The starting design is an 88-residue minibinder set against YeaC, an uncharacterized protein from Escherichia coli.

Target sequence: MNLDDIINSMMPEVYQRLSTAVELGKWPDGVALTEEQKENCLQLVMLWQARHNIEAQHMTIDTNGQMVMKSKQQLKEDFGISAKPIAMFK

Starting binder sequence: SSPAELAAAVAKFRRQMEEFLDKAVAIYRDFVRRTGGGEPAKAAKVLSLIKSLLSALYQDYALKFPGATPDFRRIYDATMAELERRTQ

The two are predicted to dock like this:
């Protein structure tokens, strides 16, 4: 599924709300995200970050407790995000 | 926020929701057309992602202008209903 059209419609303010909701598991009004909403919000956040090349937010903890950086490409593969840029002018 | 600021925020939210709704319906219909209607689970996922974006936009306005939350909610609910009608 190609999600690039959806990402092209996102405003930075929407990205900020999605990112905070994922981090906290709830909207600002306190309503908890459903499991589907968590998955959706995370997917949208990851797509936005990949488009804007936000590498510093990709650090994880491995099975040995060590910090590991995942590349933009690895995160795209892990979450099914397209590796090809969209034709932004279409 | 002053009454004038709240009214301006409601008007801006209405415009953004209307613009996003038009884009969202176009994205959904284009996906359905490109797949020949043969990917209903993926079409439902596209719609689900669109709804999450609408929720985030609503939540951003309600956070920043809490004095107009009833107006934002009314517009949000109407937008969600219209999205359902235009994507059936």
């Amino acid at each position: 599924m190609n999600l690039d059209d959806i990402i092209n419609s996102m405003m930075p303010e929407v990205y900020q709300r999605l990112s905070t909701a994922v981090e906290l598991g709830k909207w600002p009004d306190g309503v908890a995200l459903t499991e589907e909403q968590k998955e959706n919000c995370l997917q949208l956040v990851m797509l936005w970050q990949a488009r804007h090349n936000i590498e510093a937010q990709h650090m994880t903890i491995d099975t040995n407790g060590q910090m590991v950086m995942k590349s933009k490409q690895q995160l795209k593969e892990d979450f099914g995000i397209s590796a090809k840029p969209i034709a932004m002018f279409k | 926020s002053s009454p004038a600021e709240l009214a301006a925020a409601v008007a801006k939210f209405r415009r953004q929701m209307e613009e996003f709704l038009d884009k969202a319906v176009a994205i959904y219909r284009d996906f359905v057309r490109r797949t020949g209607g043969g990917e209903p689970a993926k079409a439902a996922k596209v719609l689900s992602l669109i709804k999450s974006l609408l929720s985030a936009l609503y939540q951003d306005y309600a956070l920043k202008f809490p004095g107009a939350t009833p107006d934002f909610r009314r517009i949000y609910d109407a937008t969600m209903a219209e999205l359902e009608r235009r994507t059936q």

The binder's second helix supplies most of the interface. It runs from the target's M1, N40 and Q43, across a nonpolar patch formed by M10, V14, L18 and L44, to the target loop carrying W27, P28 and D29. The first helix lies alongside, touching the target's D5, I6, S9 and M11. All structures and outcomes here are computed rather than measured, so every statement about binding is a prediction.

## Design 1: Q59K

Binder Q59, on helix 2, rests against the target's W27 and P28 and hydrogen bonds to D29. Replacing it with lysine brings a large predicted loss, and the starting design remains the current lead.

The model cannot place this variant reliably. Although lysine might seem a natural partner for aspartate, the loop may need the shape and hydrogen bonding of a neutral amide.

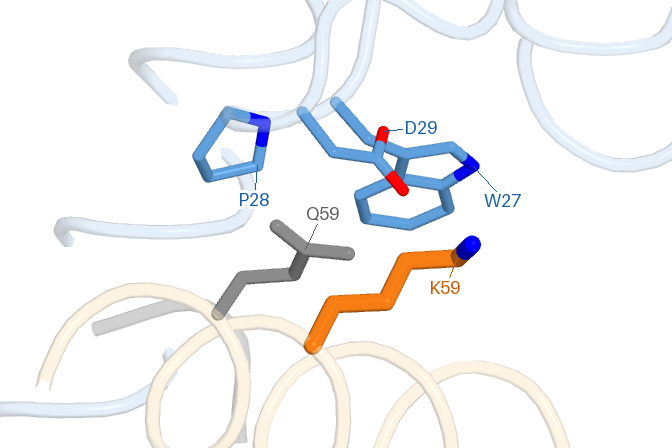
Q59K beside target W27, P28 and D29, with the old side chain in gray, the new one in orange and target residues in blue. In every panel, a dashed line is a polar contact in that particular model; some don't hold up in repeat predictions, and the text doesn't count them.

## Design 2: L57M

On helix 2, binder L57 touches the target's M11 and V14. Methionine ranks slightly better, and this design becomes the current lead.

M57 keeps V14 but gives up M11. Elsewhere, binder D60 reaches target E13, while binder Q16 and I27 lose M11 and D5, respectively. The flexible methionine may settle more comfortably against V14, though the contacts offer no clear explanation.

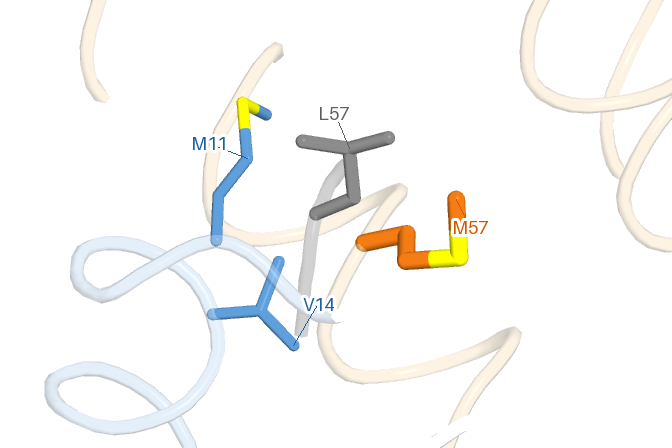
L57M with target M11 and V14.

## Design 3: S52T

Binder S52, midway along the helix 2 interface, hydrogen bonds to target N40. Threonine is computed to be favorable and is carried forward with M57.

T52 keeps the hydrogen bond and also nestles against N40. The helix 1 contacts with target M11 and D5 return, while others with I6, E13 and Q43 lapse. The added methyl group probably improves the fit without sacrificing the hydroxyl.

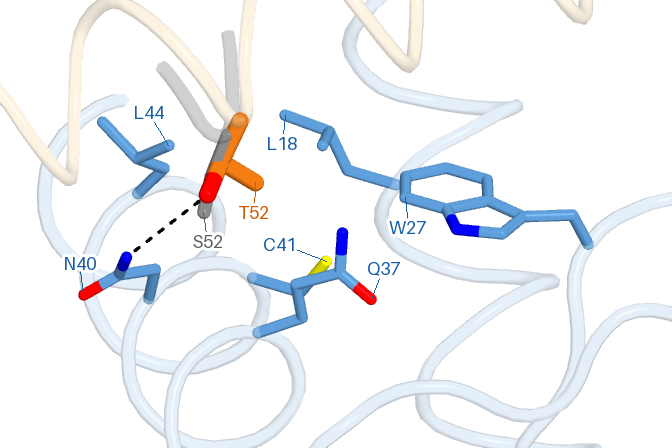
S52T among target L18, W27, Q37, N40, C41 and L44.

## Design 4: L53Y

Binder L53 faces the nonpolar patch, meeting target M10 and L44. With tyrosine there, the ranking is essentially unchanged, so leucine stays.

Y53 holds M10, trades L44 for V14 and hydrogen bonds to the backbone of target M11. The new interactions may only offset the loss of L44 and the cost of accommodating a large ring.

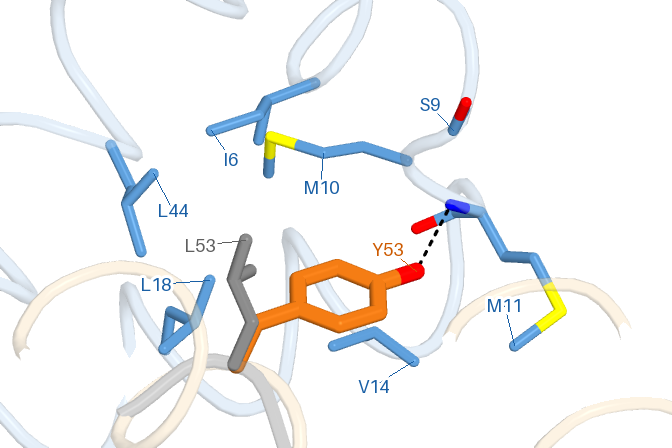
L53Y with nearby target residues, including M10, M11, V14 and L44.

## Design 5: Q16N

On helix 1, binder Q16 lies against target M11. Shortening it to asparagine makes no appreciable predicted difference, and the current lead stands.

N16 has no consistent contact with the target, while binder K45 forms a salt bridge with target E39. The contact between position 16 and M11 seems to contribute little.

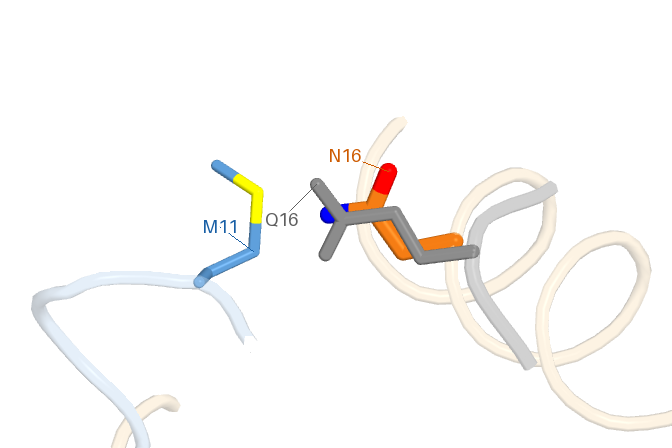
Q16N next to target M11.

## Design 6: S48K

Binder S48, on helix 2, hydrogen bonds to target E36 and N40, with a backbone hydrogen bond to N40 as well. The lysine variant ranks level with the current lead and is not kept.

K48 lies along E36 and forms a salt bridge with it, but the serine's hydrogen bonds disappear, as does the one from binder T52 to N40. Helix 1 contacts also shift. A charge pair plausibly compensates for the lost polar network without improving on it.

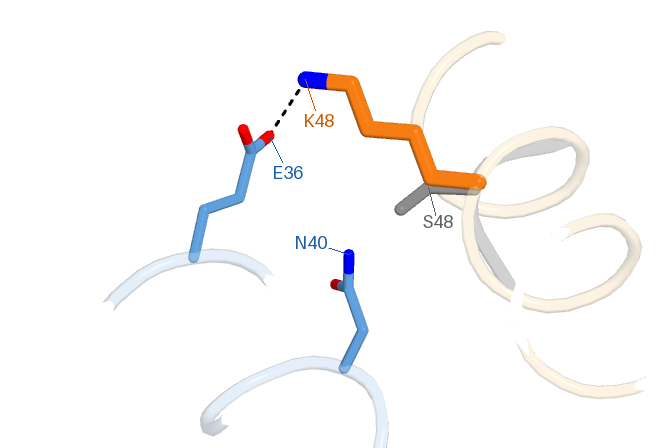
S48K near target E36 and N40, with the old binder superimposed on the new pose.

## Design 7: A56R

The methyl group of binder A56, on helix 2, sits against target L18 and W27. Arginine is computed to be strongly unfavorable, and alanine is retained.

No dependable arrangement of the complex emerges, so new contacts cannot be assigned. Most likely, a long charged side chain cannot fit where the helix approaches these nonpolar residues so closely.

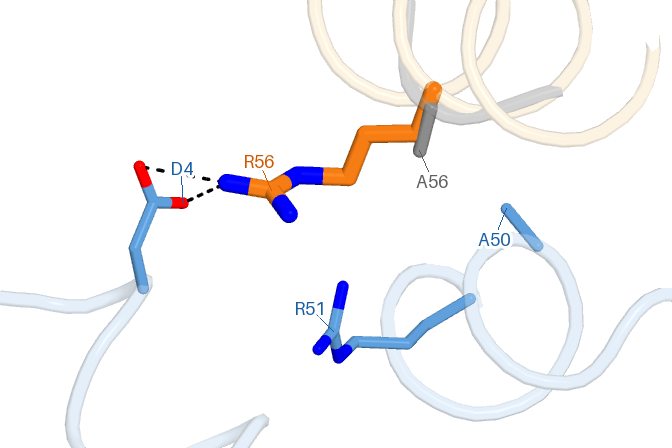
A56R with target D4, A50 and R51, the old binder overlaid on the new pose.

## Design 8: L53V

Binder L53 still contacts target M10 and L44, and this substitution puts the smaller valine in its place. The result is a predicted gain, so V53 joins T52 and M57 in the current lead.

Valine touches the same target residues, so the contacts alone do not explain the gain. Since the bulkier tyrosine is neutral, the site apparently tolerates larger side chains, but a compact one may fit with less strain.

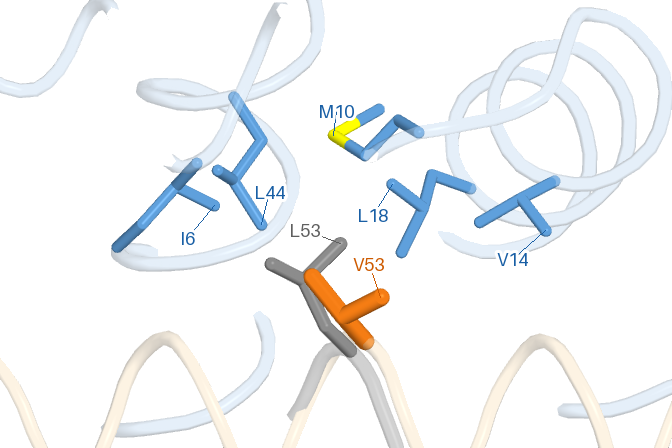
L53V amid target I6, M10, V14, L18 and L44.

## Design 9: V46Y

Early in helix 2, binder V46 touches target M1. Tyrosine yields neither a predicted gain nor a loss and is set aside.

Y46 contacts target L3 and I6 instead of M1. Nearby, binder F31 loses M1, I27 moves from target I6 to N2, and F20 picks up I6. The target's N-terminal segment seems able to accept several comparable arrangements.

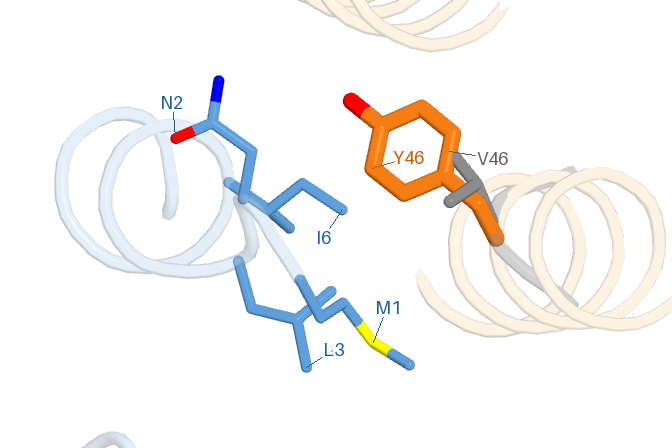
V46Y beside target M1, N2, L3 and I6.

## Design 10: V46L

The same valine, with its contact to target M1, now becomes leucine. This design ranks about the same as the current lead, which keeps V46.

L46 retains M1 and reaches target I6, as does binder I50, while binder Q16 loses M11. Together with the tyrosine result, this suggests that extra bulk at position 46 buys little.

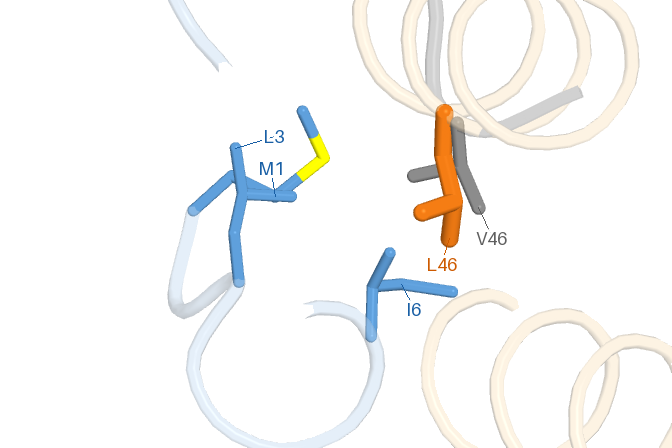
V46L with target M1, L3 and I6.

## Design 11: K23V

Binder K23, on helix 1, only grazes target S9. A change to valine is computed to be neutral and is not carried forward.

V23 leans against target D5, and small contacts come and go elsewhere. The position probably lies at the rim of the interface, where a new contact buries little surface.

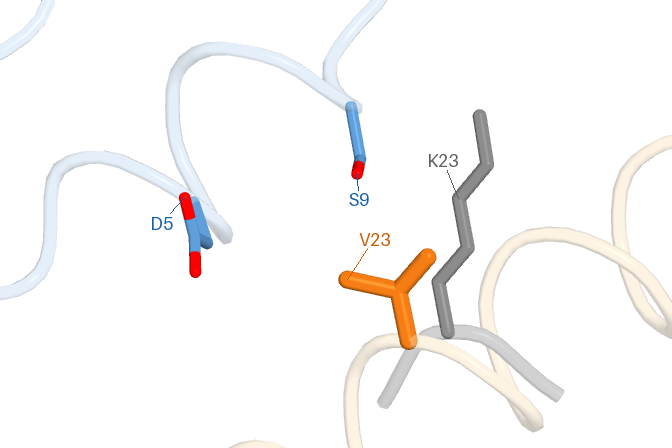
K23V near target D5 and S9.

## Design 12: K45V

Binder K45, on helix 2, lies against target M1 and hydrogen bonds to N40 and Q43. Substituting valine leaves the ranking about where it is, and lysine stays.

V45 keeps M1 but cannot make the side-chain hydrogen bonds, while binder L49 adds contacts with target I6 and Q43. Those additions may compensate, or the bonds may be worth little because water competes for the same partners.

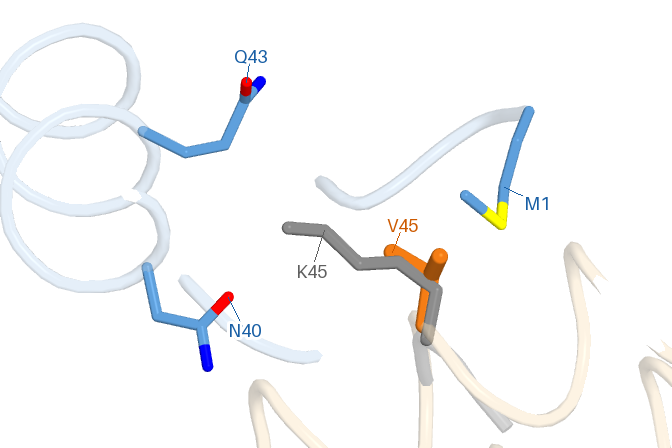
K45V with target M1, N40 and Q43.

## Design 13: Q16E

Binder Q16, which touches target M11, is exchanged for glutamate, similar in shape but negatively charged. Predicted binding holds steady, and the current lead is unchanged.

E16 preserves the M11 contact, and the salt bridge between binder K45 and target E39 appears, as it does with asparagine. Position 16 looks insensitive to modest changes in length or charge.

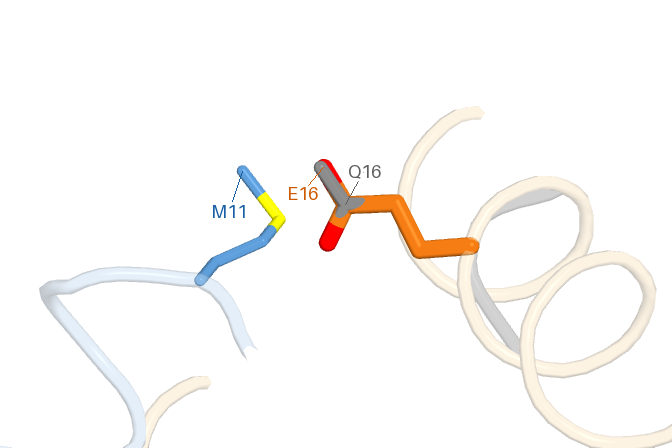
Q16E beside target M11.

## Design 14: K45R

Arginine replaces binder K45, the neighbor of target M1 and hydrogen bond donor to N40 and Q43. The two designs rank about equally, so K45 remains.

R45 reproduces those interactions, and binder L49 gains contact with Q43. Because valine is also tolerated, the charge here is probably dispensable. What all three side chains share is contact with M1.

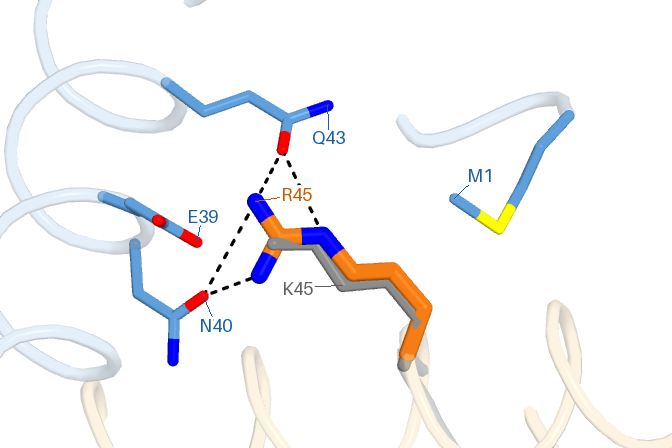
K45R among target M1, E39, N40 and Q43.

## Design 15: K23S

Binder K23, in marginal contact with target S9, is trimmed to serine. The computed effect is negligible, and the substitution is not adopted.

S23 likewise only brushes S9, while binder L49 picks up target I6. Similar results for lysine, valine and serine support reading this position as peripheral.

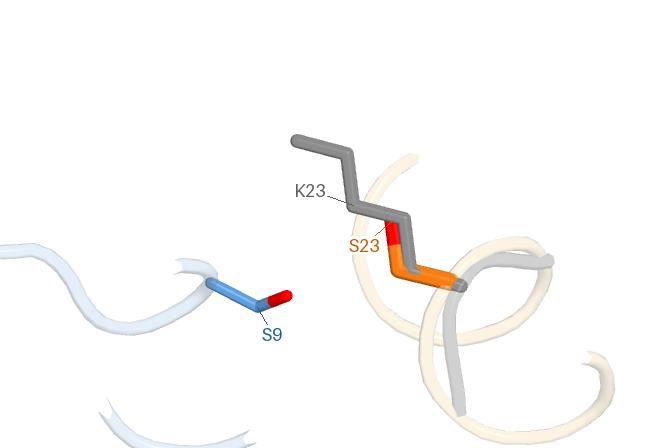
K23S next to target S9.

## What the predictions favor

The best design overall is L57M+S52T+L53V. It ranks far better than the start, and its interface is modeled with confidence.

Final binder sequence: SSPAELAAAVAKFRRQMEEFLDKAVAIYRDFVRRTGGGEPAKAAKVLSLIKTVLSAMYQDYALKFPGATPDFRRIYDATMAELERRTQ

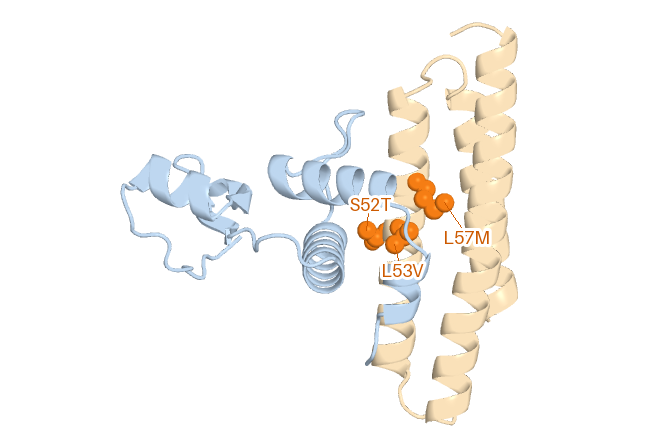
The whole final complex, with the target in pale blue, the binder in pale orange and the substituted side chains T52, V53 and M57 as orange spheres.

Against YeaC, the predictions favor a closely fitted helix 2 with modestly sized side chains at its center. Threonine at binder position 52 offers target N40 both a hydrogen bond and close contact, compact valine at 53 meets M10 and L44, and methionine at 57 is slightly preferred beside V14.

Near the target's W27 loop, they favor keeping a small residue at 56 and glutamine at 59. Arginine and lysine, respectively, give large predicted losses there and are the substitutions to avoid. Binder L49, S55, L63 and D60, the last in a salt bridge with target R17, also line the interface, but their preferences are untested.

Binder positions 16, 23, 45, 46 and 48 accept the alternatives tried without a predicted benefit. An extra salt bridge or a larger side chain at these sites appears to matter less than the fit along the middle of helix 2.